# Antibody Fv design against ribonuclease P protein component 4

The target was archaeal ribonuclease P protein component 4: MTRRQKKKWIKEIARQQIERLFELAEMVSRTRPLLSDRYIHLAKRIGMRNRVRIPTHLKRRMCKHCGKYLIPGRTCRVRLNGTCVVVTCLACNKQTRYPYYRRQNPPNDRIKHQNRTP

The starting Fv, numbered sequentially along each chain: VH: EVQLVQSGAEVKKPGESLKISCKGSGYTFTNYDIGWVRQMPGKGLEWMGDIHLELDIITYSEKFKVQVTISADKSISTAYLQWSSLKASDTAMYYCARADSPFADDDEEREFYWGQGTLVTVSS VL: DIVMTQTPLSLSVTPGQPASISCRSSQSLVDDDGDTNLHWYLQKPGQSPQLLIYKASNRASGVPDRFSGSGSGTDFTLKISRVEAEDVGVYYCSQSLSWPITFGQGTKVEIK

Structure prediction before any mutation:
Amino acid sequence: MTRRQKKKWIKEIARQQIERLFELAEMVSRTRPLLSDRYIHLAKRIGMRNRVRIPTHLKRRMCKHCGKYLIPGRTCRVRLNGTCVVVTCLACNKQTRYPYYRRQNPPNDRIKHQNRTP
Amino acid sequence: EVQLVQSGAEVKKPGESLKISCKGSGYTFTNYDIGWVRQMPGKGLEWMGDIHLELDIITYSEKFKVQVTISADKSISTAYLQWSSLKASDTAMYYCARADSPFADDDEEREFYWGQGTLVTVSS
Amino acid sequence: DIVMTQTPLSLSVTPGQPASISCRSSQSLVDDDGDTNLHWYLQKPGQSPQLLIYKASNRASGVPDRFSGSGSGTDFTLKISRVEAEDVGVYYCSQSLSWPITFGQGTKVEIK
């Protein structure tokens, strides 16, 4: 097994662990929010150490400024502003803007759906 | 100060089990790989395997894959090398070493630290 | 497996004289990043191995500048410009390009 093959193997395992940690963070997000934030911290750490990028759709579930797991209506506020989705983290009050494309890049369904449902 | 401290010398009989340890201190244990190296009396160095501690990825030499088990307890910063049934031919010095990561570059610390060795003697 | 071949296997040197150890690999040790995965270790009598040179030519921390490494591809050389009594021991080259990690047979350096 070459260094290239070993790097590829390690990155695949790291990617799987990152995905698992985001699943765990979601599962405990309402009952154990501090634990949810710890899972996100660990996922970021694994990505940095193993040179694996966190997928964009998972990245949008966390505040890029303070690292808190984002739950619309609880830890963040989501608003539409013309052509953008504006997410305000309620822990640090900083905003992140995402382009809203009518047919190509739908908003994060979890954020949008949670804000609009009952 | 970075240190790798191995368990003490062992005298065993053929067929007995053995688990030797390598405790790391002075650094974040899971940030580095731990490798195991055998040196038979009067002979050179042989790589046995290594463990990626953060993800528990273990790579064995084919020569040793069936003969030993590599493991770790991250809560006590300790790596292990284990035999289920020792042979006289397992008589050797065994080193653990903190190995370079596959992702290491010139800007990262590249010090290779070796444990003091564990002499294992297997005789009837 | 990548075979590492050292020459000579034994070397007797007068103090203050230069010494040179050769290491040859059965295939190129250059990886996709352009790094050469060849390292040199010294095992002094009764001690654990210690890193001298990494990636063919880089001295490890605390290693005197009388030690230098050179070479590329499959042919490598460790040079000691002036051998001192503390340099006695067995020198090993090693490759980390491919698993299993492999070592040369060792070169025993002793003082005349």
């Amino acid at each position: 097994m070459t260094r290239r093959q070993k790097k590829k193997w390690i990155k695949e395992i790291a990617r799987q662990q990152i995905e698992r940690l985001f699943e765990l963070a979601e599962m405990v997000s309402r009952t154990r929010p501090l634990l949810s934030d710890r899972y996100i911290h660990l996922a970021k750490r694994i990505g940095m150490r193993n040179r694996v990028r966190i997928p964009t759709h998972l990245k949008r579930r966390m505040c890029k400024h303070c690292g808190k797991y984002l739950i619309p209506g609880r830890t963040c506020r989501v608003r539409l502003n013309g052509t953008c989705v504006v997410v305000t983290c309620l822990a640090c009050n900083k905003q992140t803007r995402y382009p809203y494309y009518r047919r190509q890049n739908p908003p994060n369904d979890r954020i949008k759906h949670q804000n609009r449902t009952p | 100060e970075v240190q790798l401290v191995q368990s003490g010398a062992e005298v065993k009989k053929p067929g007995e089990s053995l688990k030797i340890s390598c405790k790391g201190s002075g650094y974040t244990f899971t940030n580095y790989d731990i490798g195991w190296v055998r040196q038979m009396p009067g002979k050179g160095l042989e790589w046995m395997g290594d463990i990626h501690l953060e993800l528990d990825i273990i790579t064995y030499s084919e020569k040793f894959k069936v003969q030993v088990t590599i493991s770790a307890d991250k809560s006590i910063s300790t790596a292990y090398l284990q035999w289920s049934s020792l042979k006289a031919s397992d008589t050797a010095m065994y080193y653990c070493a903190r190995a370079d990561s596959p992702f290491a570059d010139d800007d990262e610390e590249r010090e290779f630290y070796w444990g003091q060795g564990t002499l294992v003697t297997v005789s009837s | 497996d990548i075979v590492m071949t050292q020459t000579p296997l034994s070397l007797s040197v007068t103090p203050g004289q230069p010494a040179s150890i050769s290491c040859r690999s059965s295939q190129s040790l250059v990886d996709d990043d352009g790094d050469t995965n060849l390292h040199w270790y010294l095992q002094k009598p009764g001690q654990s191995p210690q890193l001298l040179i990494y990636k063919a030519s880089n001295r490890a921390s605390g290693v005197p500048d009388r030690f230098s490494g050179s070479g590329s591809g499959t042919d490598f050389t460790l040079k000691i410009s002036r051998v001192e009594a503390e340099d006695v021991g067995v020198y090993y080259c090693s490759q980390s390009l491919s698993w299993p990690i492999t070592f040369g047979q060792g070169t025993k350096v002793e003082i005349k």

All structures and effects on binding were computed predictions, presumably reasonable but never measured.

## Heavy-chain loops at target R49 and N50

Trial 1 changed heavy-chain N to A at position 31, H to Y at 52 and I to V at 57. N31 had hydrogen-bonded to target R49, H52 to N50 while resting on I10, and I57 had covered W9, I10 and I13. The edits were predicted to be tolerated, without gain, and were dropped. Y52 preserved the histidine's contacts and heavy-chain T30 took over at R49, perhaps offsetting light-chain bonds lost to target M1, R3 and K7.

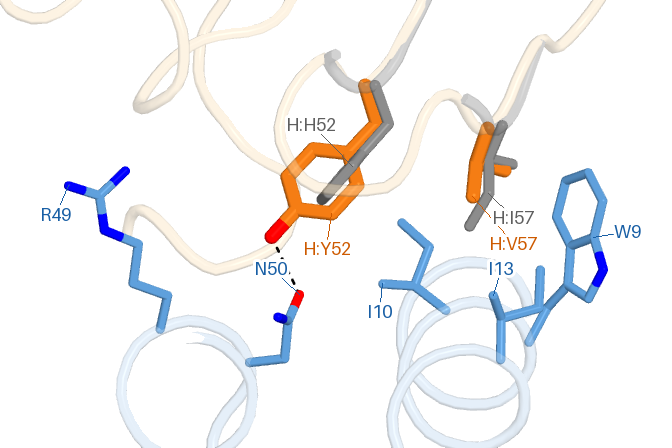
Heavy-chain I to V at 57 and H to Y at 52 near target W9, I10 and N50, with old side chains gray, new ones orange and target residues blue. In every panel, a dashed line is a polar contact in that particular model; only those that persist from model to model count as bonds in the text.

Trial 2 changed the same heavy-chain partners of target R49 and N50: N to E at position 31 and H to W at 52. Computed binding went down sharply, and no reliable pose emerged. Tryptophan may have been too bulky where tyrosine had fitted, though neither edit was tested alone.

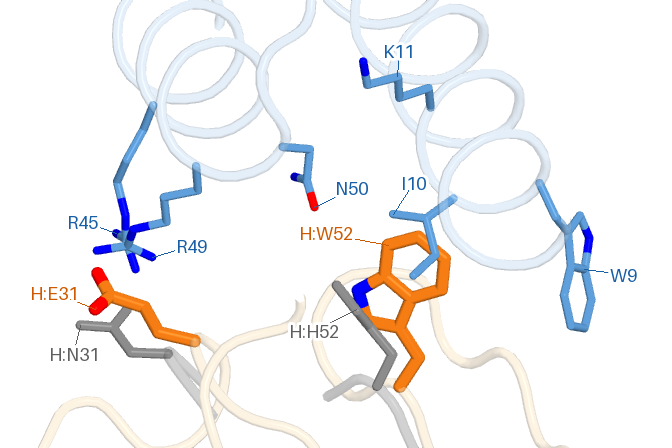
Heavy-chain H to W at 52 and N to E at 31, overlaid on the earlier pose near target I10, R49 and N50.

## The target's N-terminus and adjoining helix

Trial 3 changed heavy-chain E to P at position 109, which had no stable target contact, and light-chain N to W at 37, which had grazed target R3. The calculation favored the pair, making it the running best. W37 lay against R3, although light-chain D33 lost its salt bridge to target K7. An aromatic face suits arginine's flat, charged group, but proline may also have helped by stiffening its loop.

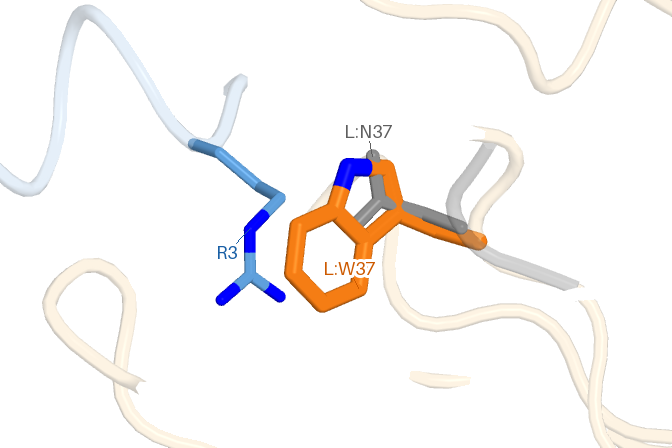
Light-chain N to W at 37 beside target R3.

Trial 4 changed heavy-chain H to F at position 52, L to Y at 55 and I to L at 57. Together the old residues had covered target W9, I10, I13, A14, Q17 and I46 and hydrogen-bonded to N50. Predicted binding was far weaker, with no dependable placement. Phenylalanine could not supply the N50 bond, and tyrosine may have crowded the helices.

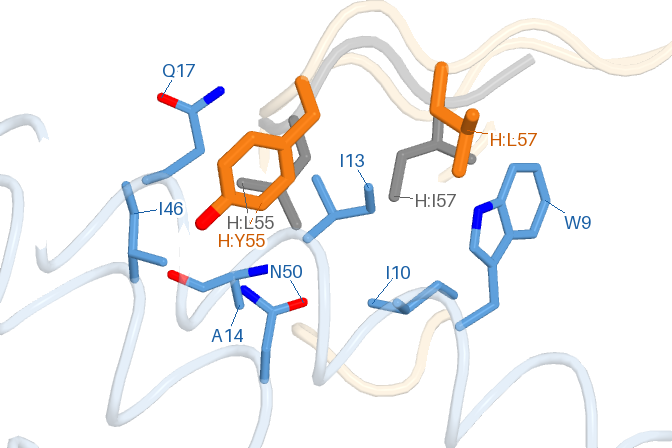
Heavy-chain L to Y at 55 and I to L at 57, overlaid on the earlier pose near target W9, I13, Q17 and I46.

Trial 5 changed heavy-chain I to V at position 57 and P to L at 102, plus light-chain S to Y at 98. I57 had touched target W9, I10 and I13, P102 had touched K6, K7 and I10, and S98 had bonded to the M1 backbone. The combination was predicted to be advantageous and was carried forward. V57 kept its partners, L102 traded I10 for R3, and Y98 rested on T2. Broader packing around the N-terminus plausibly outweighed the hydrogen bonds lost there.

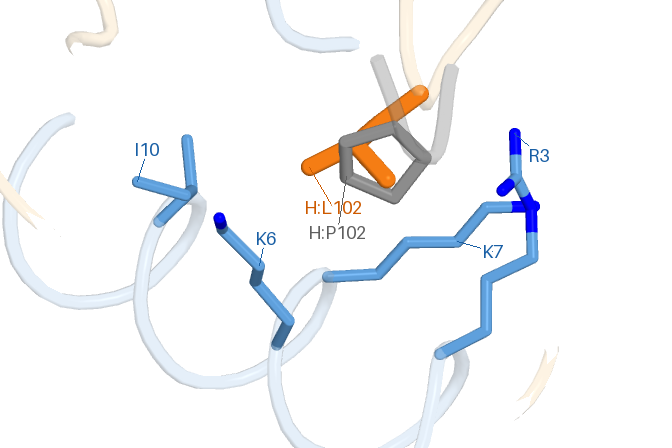
Heavy-chain P to L at 102 among target R3, K6, K7 and I10.

## Heavy-chain contacts along target R49 to R51

Trial 6 changed heavy-chain N to A at position 31, H to Y at 52 and F to V at 112. N31 had engaged target R49, H52 had met I10 and N50, and F112 had no lasting contact. Computed binding was essentially unchanged, so the running best stood. Y52 added packing on N50, possibly balancing the loss of contact between position 31 and R49 and between heavy-chain E54 and target I46.

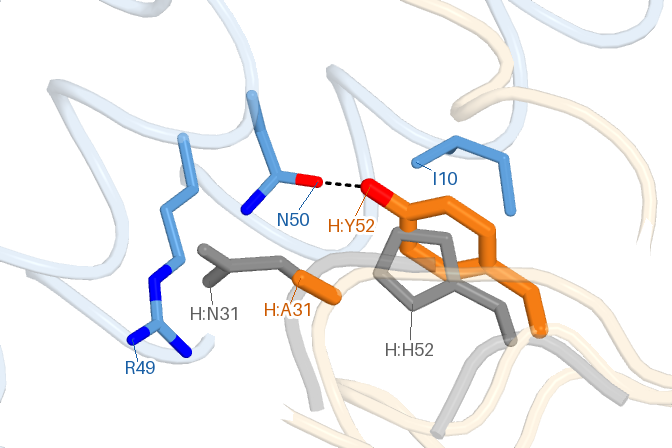
Heavy-chain H to Y at 52 and N to A at 31 near target I10, R49 and N50.

Trial 7 changed heavy-chain V to I at position 57, I to V at 58, F to H at 103 and D to Y at 105. V57 had covered target W9, I10 and I13, and I58 had brushed W9. F103 had nestled among K7, I10, K11, N50 and R51, and D105 had formed a salt bridge with R51. The set was predicted to be severely damaging. No trustworthy pose remained, but losing both a hydrophobic ring and a complementary charge was a likely cause.

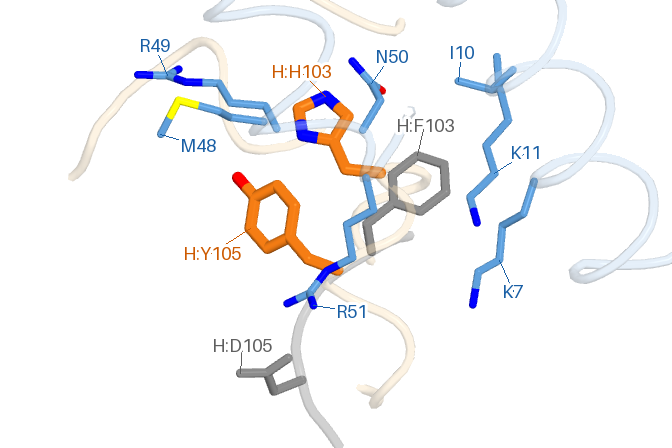
Heavy-chain F to H at 103 and D to Y at 105 near target K7, I10, K11, N50 and R51.

## Light-chain loops around target R3

Trial 8 changed light-chain S to D at position 96 and W to F at 99. The S96 backbone had bonded to target R3, while W99 had lain against M1, R3 and K6. Predicted binding stayed level, and the edits were not kept. D96 formed a salt bridge with R3, while F99 kept the backbone bond to M1 but no longer reached R3, suggesting an even trade.

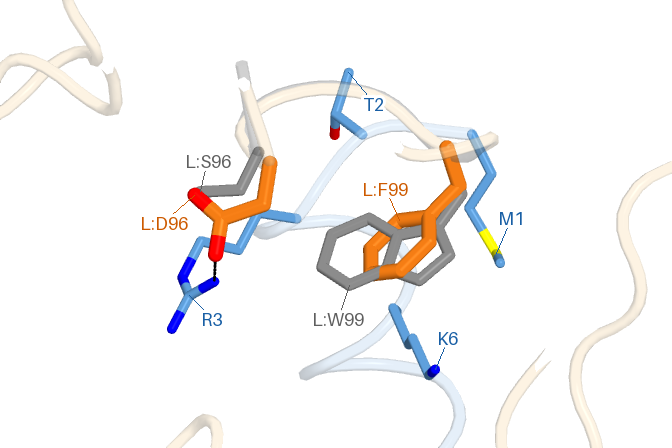
Light-chain W to F at 99 and S to D at 96 beside target M1, T2, R3 and K6.

Trial 9 paired light-chain D to E at position 35, previously without a stable contact, with S to D at 96, the backbone partner of target R3. The calculation disfavored this pair. The D96 salt bridge formed again, but heavy-chain L102 and light-chain W99 lost their packing on R3, and heavy-chain T59 lost its bond to target K6. Those losses may have outweighed the new charge pair.

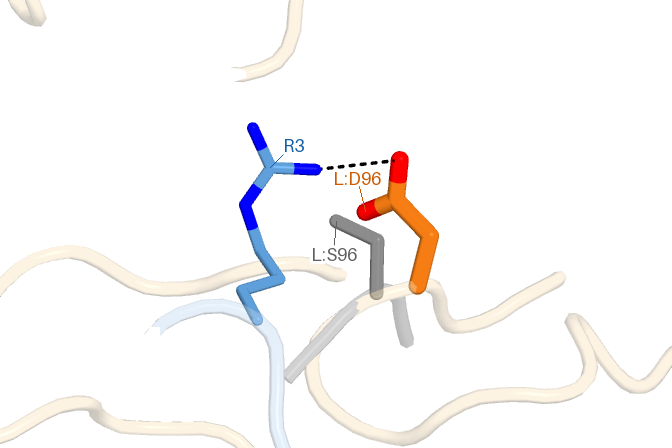
Light-chain S to D at 96 beside target R3.

Trial 10 changed heavy-chain N to A at position 31 and D to P at 100, with light-chain S to D at 96 and W to F at 99. N31 had engaged target R49, D100 had no steady partner, and the light-chain pair had contacted M1, R3 and K6. Computed binding went up, and this became the running best. A31 only skimmed R49, P100 made no lasting contact, and D96 and F99 behaved as in trial 8. The contacts did not explain the gain, though proline may have helped shape its loop.

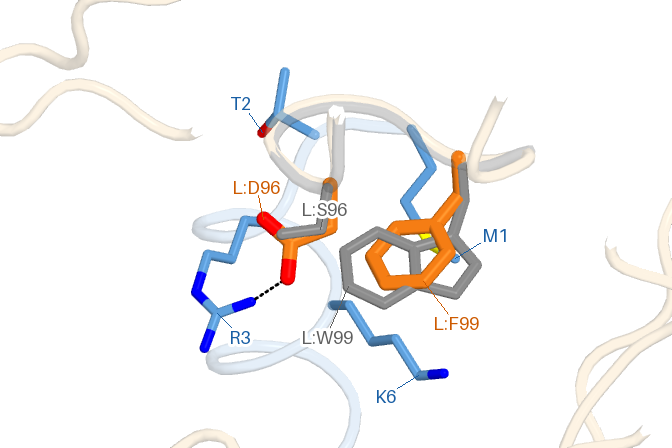
Light-chain W to F at 99 and S to D at 96 with target M1, T2, R3 and K6.

## Heavy-chain loops around target I10 and N50

Trial 11 changed heavy-chain F to Y at position 103 and D to E at 105, plus light-chain D to S at 32 and Y to F at 98. F103 had filled the site by target I10 and N50, D105 and D32 had paired with R51 and R4 respectively, and Y98 had touched T2. The edits were expected to reduce affinity. Y103 bonded to the K7 and I10 backbone and F98 stayed on T2, but both salt bridges and the backbone bond to R51 vanished, probably the greater cost.

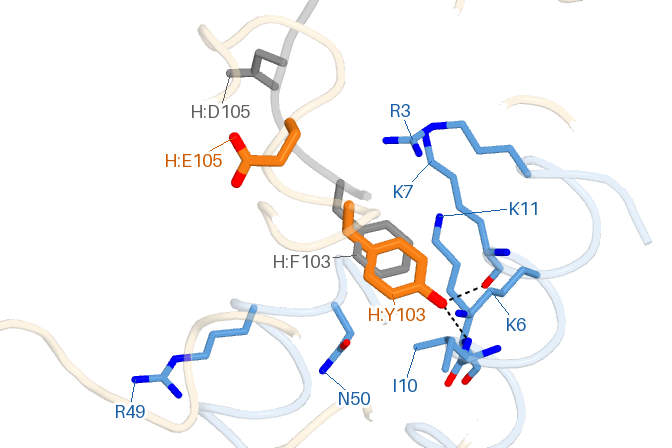
Heavy-chain F to Y at 103 and D to E at 105 near target K7, I10, K11 and N50.

Trial 12 changed heavy-chain H to F at position 52, L to V at 55 and D to T at 105. H52 had bonded to target N50, L55 had covered I13, A14, Q17 and I46, and D105 had paired with R51. The calculation strongly disfavored the variant and could not place it convincingly. Removing a hydrogen-bonding group, hydrophobic reach and a charge together was presumably too costly.

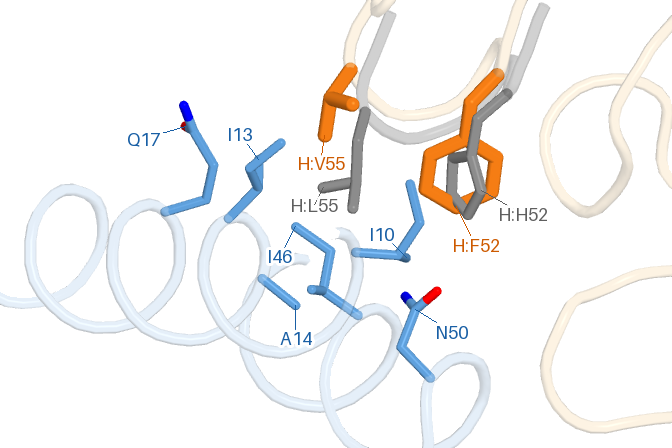
Heavy-chain L to V at 55 and H to F at 52, overlaid on the earlier pose near target I10, I13, I46 and N50.

Trial 13 changed heavy-chain H to Y at position 52 and D to P at 106, plus light-chain Y to H at 98. H52 had met target I10 and N50, D106 had no regular partner, and Y98 had rested on T2. Predicted binding was weaker. Y52 held its site, but H98 only brushed M1 and T2, and heavy-chain D105 lost target R51. Since Y52 had been tolerated earlier, reduced packing at 98 or a loop distorted by proline seemed likelier causes.

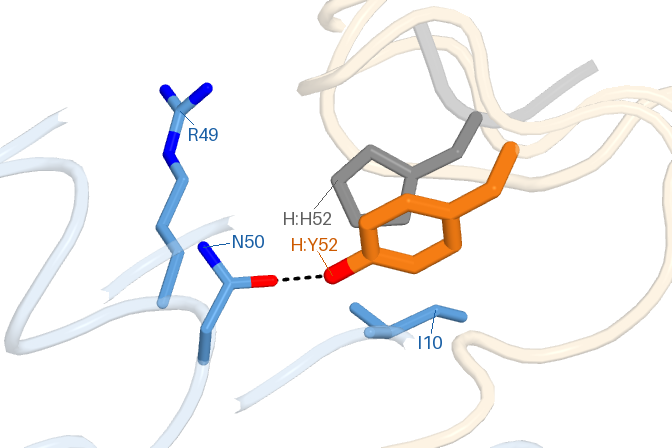
Heavy-chain H to Y at 52 near target I10, R49 and N50.

Trial 14 changed heavy-chain E to M at position 54, L to S at 102 and F to E at 103. E54 had formed salt bridges with target R45 and R49, L102 had touched R3 and K6, and F103 had occupied the site by I10 and N50. Computed binding went down. M54 packed against R45, I46 and R49 without charge pairing, S102 and E103 largely disengaged, and heavy-chain T30 and D105 lost their bonds to R49 and R51. Even on this basic surface, an acid apparently could not replace the ring's packing, though the other edits may have shared the blame.

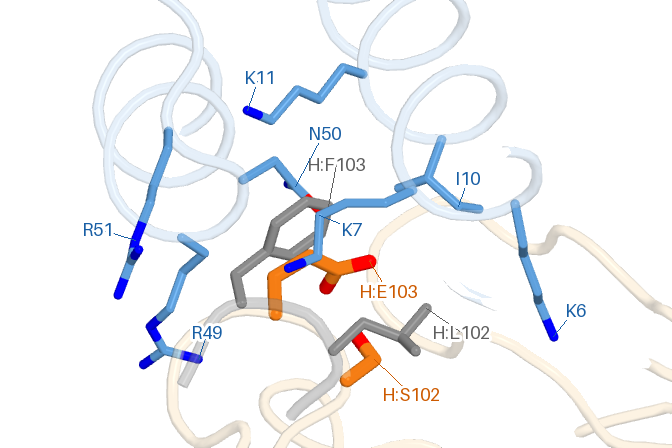
Heavy-chain F to E at 103 and L to S at 102 near target K6, K7, I10, N50 and R51.

## The whole interface

The overall best design carried the edits of trials 3, 5 and 10, and its predicted binding was far stronger than at the start: VH: EVQLVQSGAEVKKPGESLKISCKGSGYTFTAYDIGWVRQMPGKGLEWMGDIHLELDVITYSEKFKVQVTISADKSISTAYLQWSSLKASDTAMYYCARAPSLFADDDEPREFYWGQGTLVTVSS VL: DIVMTQTPLSLSVTPGQPASISCRSSQSLVDDDGDTWLHWYLQKPGQSPQLLIYKASNRASGVPDRFSGSGSGTDFTLKISRVEAEDVGVYYCSQDLYFPITFGQGTKVEIK

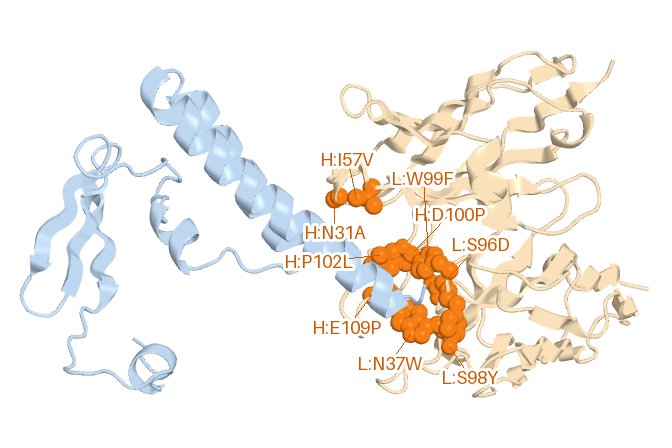
The final complex, with the target pale blue, the binder pale orange and side chains that differ from the start as orange spheres.

The predictions favored a hydrophobic center surrounded by acids. On the heavy chain, that meant a nonpolar ring at 103, leucine at 55, valine or isoleucine at 57, and histidine or tyrosine at 52 to hydrogen-bond with target N50. Heavy-chain D50, E54 and D105 met target K6, R45 with R49, and R51 respectively, while light-chain D32 and D96 met R4 and R3. Light-chain aromatics at 37, 98 and 99 joined heavy-chain L102 around the target's N-terminus. Heavy-chain prolines at 100 and 109 accompanied gains, whereas one at 106 accompanied a loss.

The calculation disfavored combinations that put phenylalanine or tryptophan at heavy-chain position 52, resized L55, made F103 more polar, or replaced E54 or D105. Because every trial combined edits, these single-position preferences remained inferences.